# Tuning a minibinder against an Fe-S metabolism associated domain protein

A methionine stands out on one helix of the target, an Fe-S metabolism associated domain protein, offering a flexible hydrophobic side chain among aromatic and acidic neighbours. An 88-residue minibinder is modelled against this surface.

Target sequence: MTIDERQEELISQFELVDDWMDRYQMIIDLGDQLEPVEDSEHTTENLIDGCQSRVWIIISPQEDGTLHLKADSDALITKGIAAMLLYCYNDQPAQAIVETPLYFIDRLGLQSHLSPTRSNGLQSMYETIRRRAQEFMSH

Starting binder: SLEEELEEIEEEIKELVQKLMDDGLPDVAEEAAFPFIDFRRGQISAEEVRRLLTELFEENKDEVDEEIKEELMEKVDEFAEVKEEIEQ

The predicted pose of the binder on its target:
Amino acid sequence: MTIDERQEELISQFELVDDWMDRYQMIIDLGDQLEPVEDSEHTTENLIDGCQSRVWIIISPQEDGTLHLKADSDALITKGIAAMLLYCYNDQPAQAIVETPLYFIDRLGLQSHLSPTRSNGLQSMYETIRRRAQEFMSH
Amino acid sequence: SLEEELEEIEEEIKELVQKLMDDGLPDVAEEAAFPFIDFRRGQISAEEVRRLLTELFEENKDEVDEEIKEELMEKVDEFAEVKEEIEQ
Repeated sequence: MTIDERQEELISQFELVDDWMDRYQMIIDLGDQLEPVEDSEHTTENLIDGCQSRVWIIISPQEDGTLHLKADSDALITKGIAAMLLYCYNDQPAQAIVETPLYFIDRLGLQSHLSPTRSNGLQSMYETIRRRAQEFMSH
Repeated sequence: SLEEELEEIEEEIKELVQKLMDDGLPDVAEEAAFPFIDFRRGQISAEEVRRLLTELFEENKDEVDEEIKEELMEKVDEFAEVKEEIEQ
């Protein structure tokens, strides 16, 4: 599936749920499904700047030219937010990540329904993934 | 049944969280919702939920309707009591 097809799938699932408490639960459940992160991967280099919760993002180039993404956090909701980003961008070509903005963020109203702490973390994670994808494209 | 009572109490809690959203307090609504989610997942005790909500409402006492605060705290206690009965 393309990044845009993944965004529409995510939006479709989210829109089936009418209230924000259930939507928050859905976000947390997505985080529970993330691939485990090894203790050796909880490094300062993988830690996202500008998040009040600790968030690690691990980005690894693959032989087929795609990027494999892993994430972890000490806050369940933040880990779930990372999982939404990874759902769209994981195992995608770096160029596709750079070229494709995540419009689901606005479409689902996440910035207006998350605390400033969560909103800042979301933005920081999103920007870091796209910046790192650009760096991989350079070479 | 006790499970039906738990579901009804949970729906009332969701309505109170939604009222916080409707009052223009999405940050408070989010911070009120997460203790419940953690409690439902077995991550924290009912006592911890009450403590976290008390702190939240003290930090936002000028913004949060006292009636919403009182109702939410009451529903937390009701939820915990029914959940304990189910587990016995």

All structures and effects described here are computed predictions, and no binding has been measured. Each substitution is made in the parent sequence, meaning the best binder so far. Both chains happen to have an M21.

## 1. K14->R

Predicted binding is weaker with K14->R. In the parent sequence, this helix 1 lysine lies against target D19, M21 and D22, forming a salt bridge with D22. Arginine keeps the charge, but the variant cannot be placed reliably. Perhaps its broad guanidinium group fits less easily here.

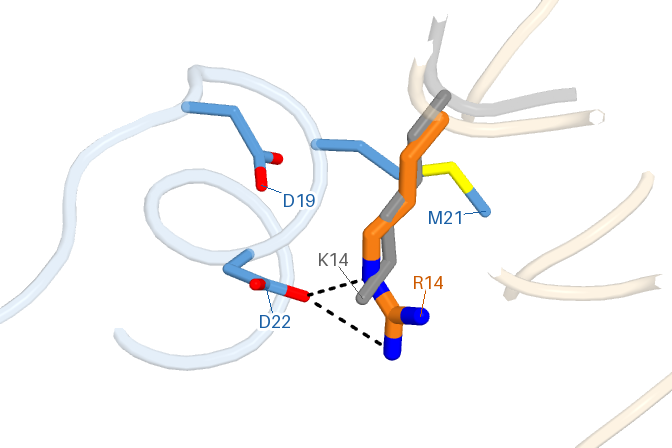
K14->R beside target D19, M21 and D22, with the old side chain gray, the new one orange and target residues blue. Throughout, dashed lines are the polar contacts of just the one model drawn; the text follows the consensus of the predictions, so the two can differ.

## 2. E30->K

E30->K is expected to reduce affinity. The glutamate, on helix 2, rests against target Y24, hydrogen-bonds to the backbone and side chain of S115, and pairs with R118. Lysine yields no dependable model of the complex, though a positive charge near target R118 is a plausible liability.

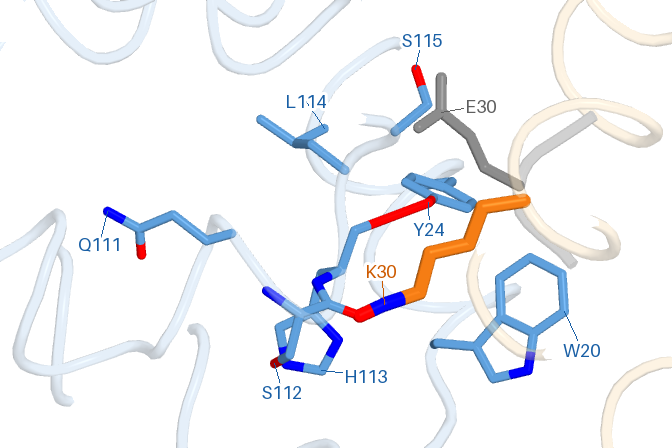
E30->K with target W20, Y24 and the stretch from Q111 to S115.

## 3. I37->V

The substitution I37->V is computed to be unfavorable. The isoleucine reaches from helix 2 to target M21, Y24 and I28, a hydrophobic patch. Valine is one carbon smaller and may fill that space less well, although its placement is uncertain.

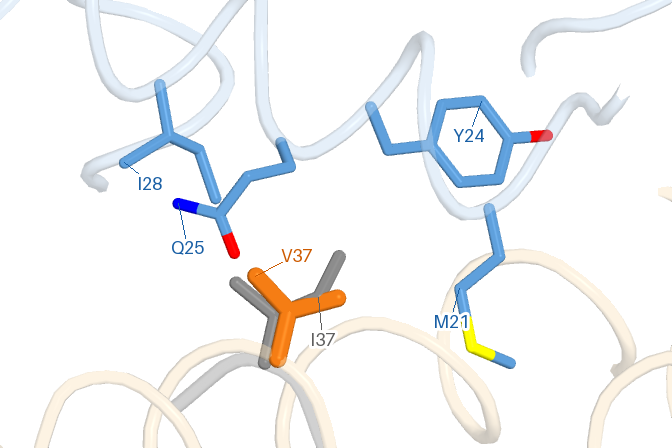
I37->V among target M21, Y24, Q25 and I28.

## 4. E30->W

E30->W is expected to hurt. Tryptophan cannot reproduce the glutamate's salt bridge to target R118 or its hydrogen bonding around S115. No clear binding arrangement emerges, so nothing suggests that the large ring compensates by stacking on target Y24.

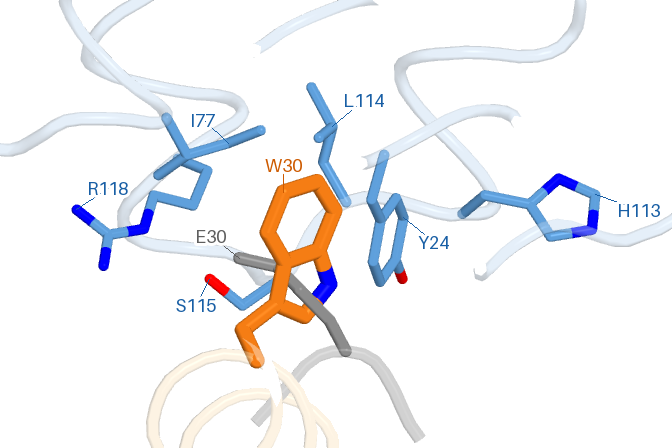
E30->W near target Y24, I77, S115 and R118.

## 5. Q18->F

With Q18->F, predicted binding weakens. This helix 1 glutamine only grazes target D19 and W20, and the phenylalanine variant has no trustworthy position on the target. Such light original contacts do not explain the loss.

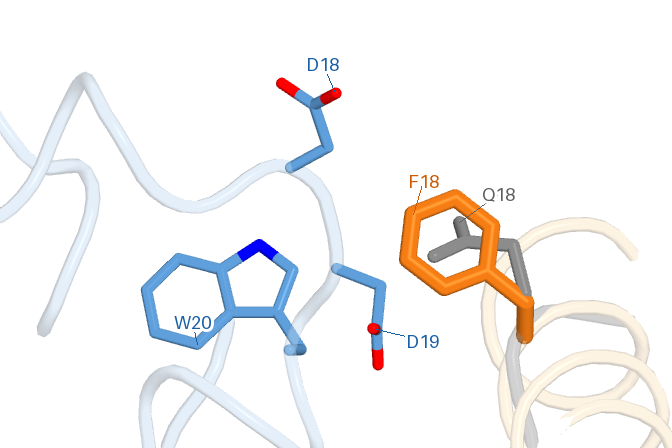
Q18->F, laid onto the parent's pose, beside target D18, D19 and W20.

## 6. E30->D

E30->D leaves predicted binding about unchanged. Aspartate keeps the charge with a shorter reach toward target S115 and R118. The complex is too uncertain to tell whether those contacts survive, and the starting binder remains the parent sequence.

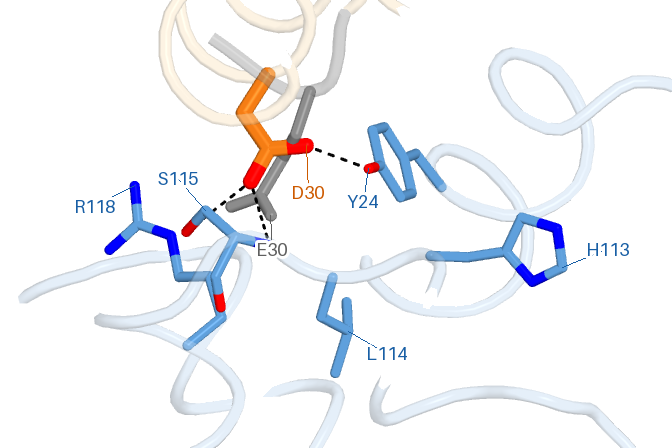
E30->D with target Y24, H113, L114, S115 and R118.

## 7. F34->L

F34->L is expected to enhance affinity. The helix 2 phenylalanine sits against target Y24 and I77, whereas leucine in this model keeps just I77. The contacts alone do not account for the gain, but a smaller aliphatic group may let the helix settle more comfortably. L34 is carried forward.

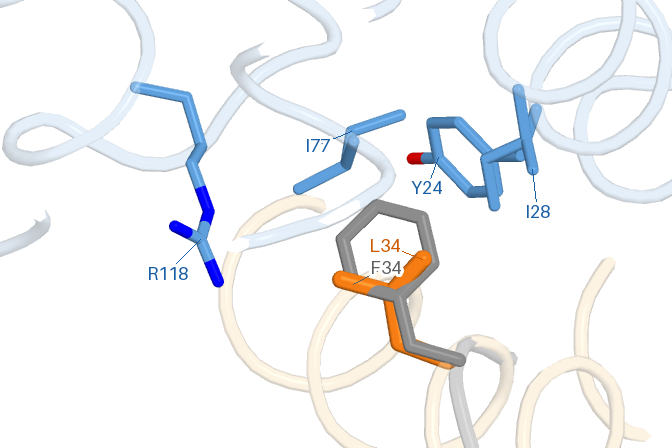
F34->L facing target Y24, I28, I77 and R118.

## 8. E30->D

Made now alongside L34, E30->D gives much weaker predicted binding. The parent's glutamate retains its contacts with target Y24 and S115, and lies against R118 as well as pairing with it. The aspartate variant again lacks a reliable placement, and its side chain may be too short for this network. A substitution that is neutral against one parent sequence can be costly against another.

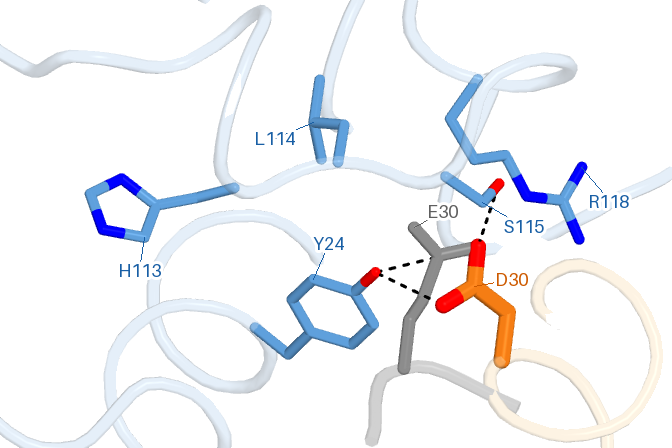
E30->D near target Y24, S115 and R118.

## 9. R40->N

R40->N makes little difference to predicted affinity. In the current parent sequence, the helix 2 arginine merely brushes target Q25, and asparagine makes no lasting contact. There seems to be little to lose, and R40 stays.

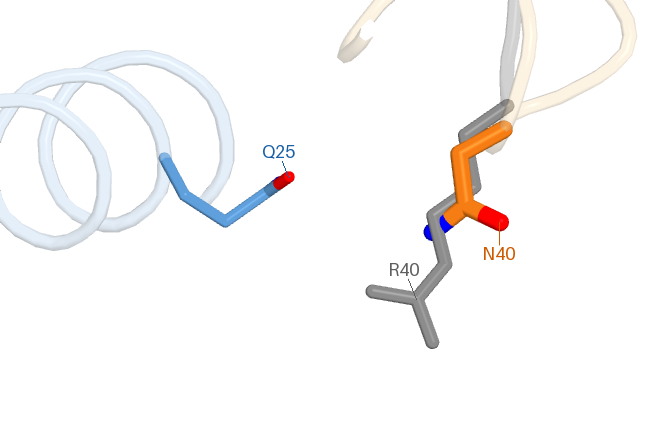
R40->N opposite target Q25.

## 10. M21->V

The binder substitution M21->V is computed to be neutral. Its methionine spans target W20, Y24 and H113, while valine reaches only W20. Meanwhile, binder V17 meets target M21, binder Q18 hydrogen-bonds to the target W20 backbone, and binder I37 gains target I28. These additions may offset the lost reach, but the substitution is not kept.

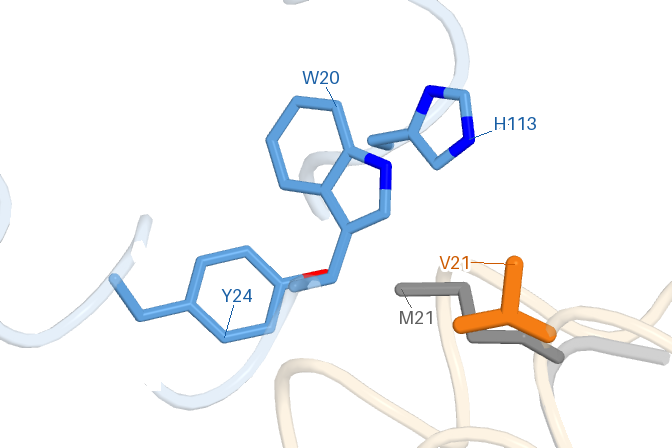
Binder M21->V against target W20, Y24 and H113.

## 11. R41->I

Predicted binding holds steady with R41->I. The arginine leans on target I28 and forms salt bridges with D29 and D32, whereas isoleucine only skims Q25 and L76. Binder L34 picks up target Y24, which may compensate, or the salt bridges may be worth little in competition with water. The parent sequence keeps R41.

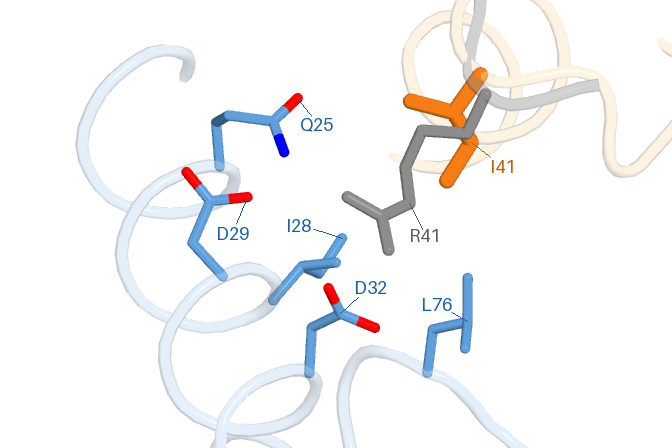
R41->I with target Q25, I28, D29, D32 and L76.

## 12. F36->E

F36->E is expected neither to help nor to hurt. Both side chains contact target M21 from helix 2, the glutamate presumably through its methylene groups. The aromatic ring appears dispensable, though F36 is retained.

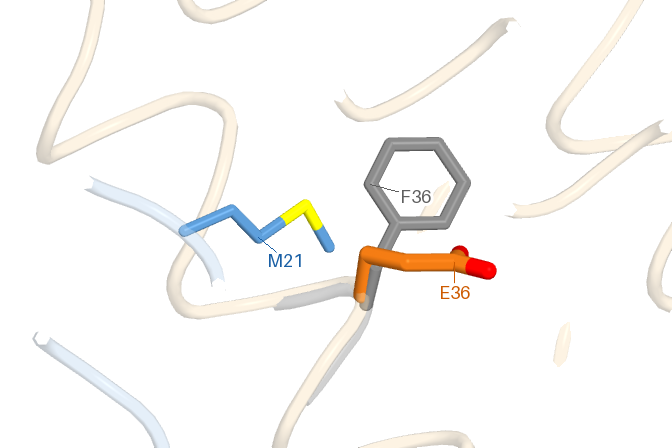
F36->E beside target M21.

## 13. E30->S

Predicted binding is much stronger with E30->S. Serine keeps the contact with target Y24 and the hydrogen bond to the S115 backbone. The neighbouring binder E31 now lies against target S115, hydrogen-bonds to it and takes over the salt bridge to R118, while binder K14 loses its packing against target D22.

A likely reading is that a small, neutral residue fits well beside the target loop while E31 supplies the charge. Shortness alone is not enough, given the results with aspartate. S30 joins L34 in the parent sequence.

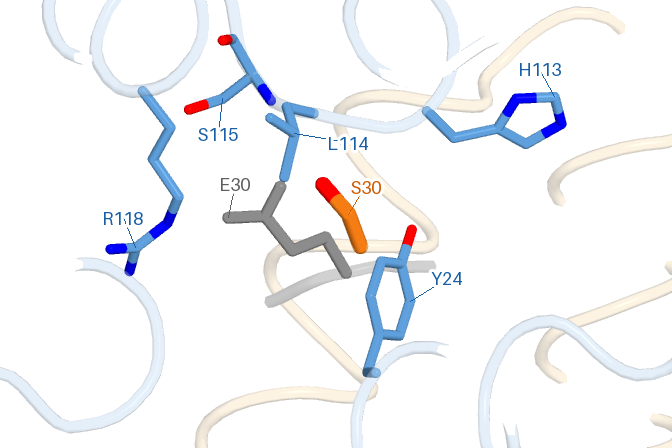
E30->S beside target Y24, H113, L114, S115 and R118.

## 14. D27->A

D27->A is computed to be favorable. Near the start of helix 2, the aspartate presses against target S115 and P116. Alanine touches S112, L114 and S115 only lightly, and binder P26 gains contact with target H113. Removing a carboxylate that has no salt-bridge partner may make it cheaper to exclude water from this loop. A27 is carried forward.

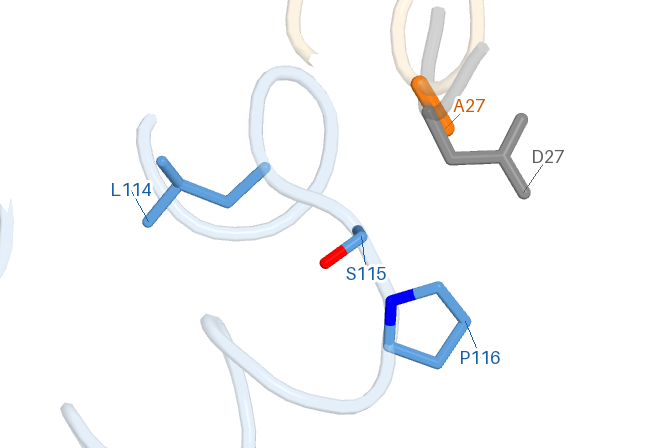
D27->A next to target L114, S115 and P116.

## 15. S30->Y

S30->Y is expected to reduce affinity sharply. Serine tucks against target Y24 in the parent sequence, and with tyrosine there is no convincing model of the complex. As with tryptophan earlier, a large ring probably crowds the space between target Y24 and the S115 loop.

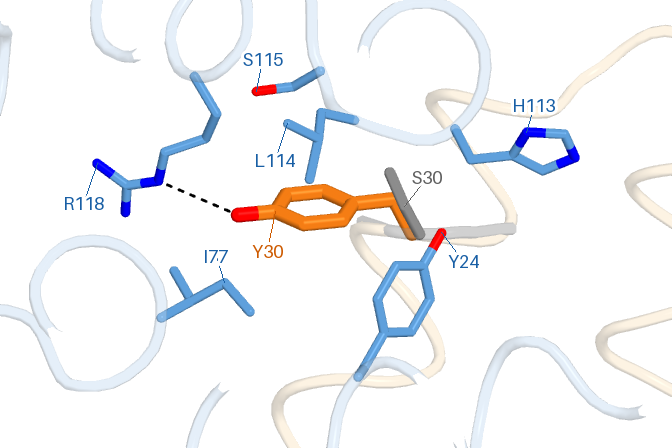
S30->Y among target Y24, I77, S115 and R118.

## 16. I13->M

I13->M has no appreciable effect on predicted binding. Either hydrophobic side chain covers target M21 from helix 1, which suggests some freedom of shape. Binder K14 gains contact with target D19 without evident benefit, and I13 stays.

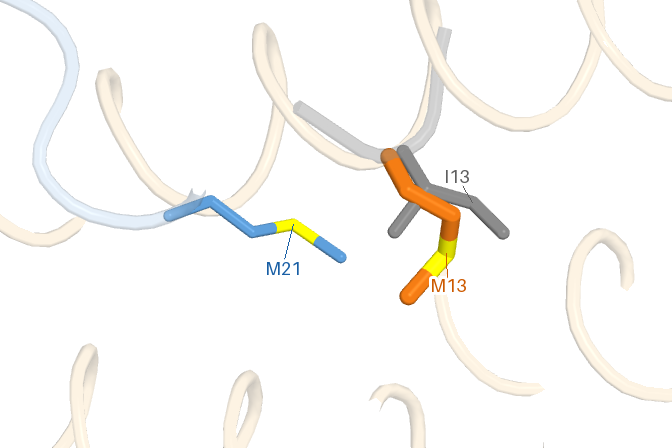
I13->M against target M21.

## 17. A27->S

Computed affinity is much the same after A27->S. Serine skims target S115 and P116, where alanine skims S112, L114 and S115. Binder K14 gains target D19, and binder P26 loses target S112. Either small, neutral residue seems acceptable, and A27 remains.

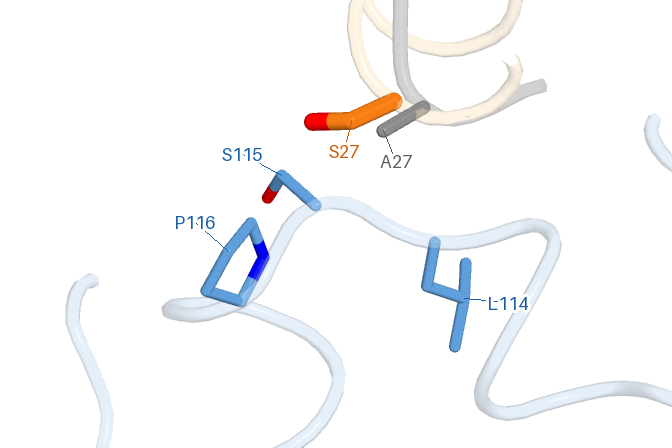
A27->S next to target L114, S115 and P116.

## What this target wants from a binder

The best design is D27->A + E30->S + F34->L, with much stronger predicted binding than the start and a confidently modelled interface.

Final binder: SLEEELEEIEEEIKELVQKLMDDGLPAVASEAALPFIDFRRGQISAEEVRRLLTELFEENKDEVDEEIKEELMEKVDEFAEVKEEIEQ

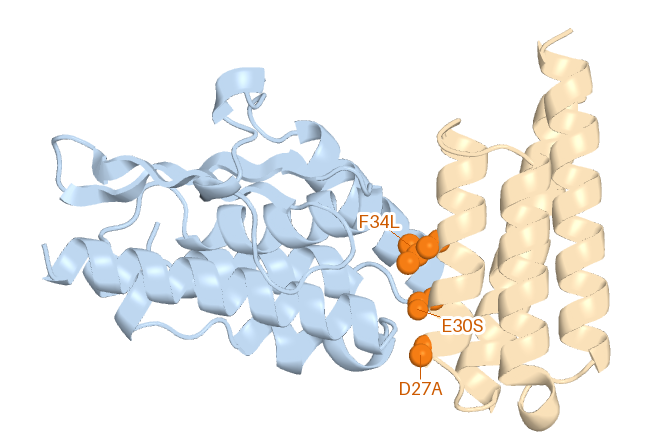
The final complex, with the target pale blue, the binder pale orange and the side chains that differ from the start as orange spheres.

The predictions favor a hydrophobic cover over target M21, supplied by binder I13, A33, F36 and I37 together with the stem of K14, which also pairs with target D22. Lysine is preferred to arginine at 14, and isoleucine to valine at 37. Binder M21 covers target W20, Y24 and H113. At binder position 34, leucine is preferred to phenylalanine, and in the final model it meets target Y24, I77 and R118.

Beside the target's S115 loop, the predictions favor small, uncharged binder residues, serine at 30 and alanine or serine at 27, with E31 engaging target S115 and R118. They disfavor lysine or large aromatics at 30, aspartate at 27 and phenylalanine at 18, while aspartate at 30 is neutral at best. Binder positions 13, 21, 36, 40 and 41 each tolerate the one alternative tried, whereas position 30 produces the largest predicted changes in both directions.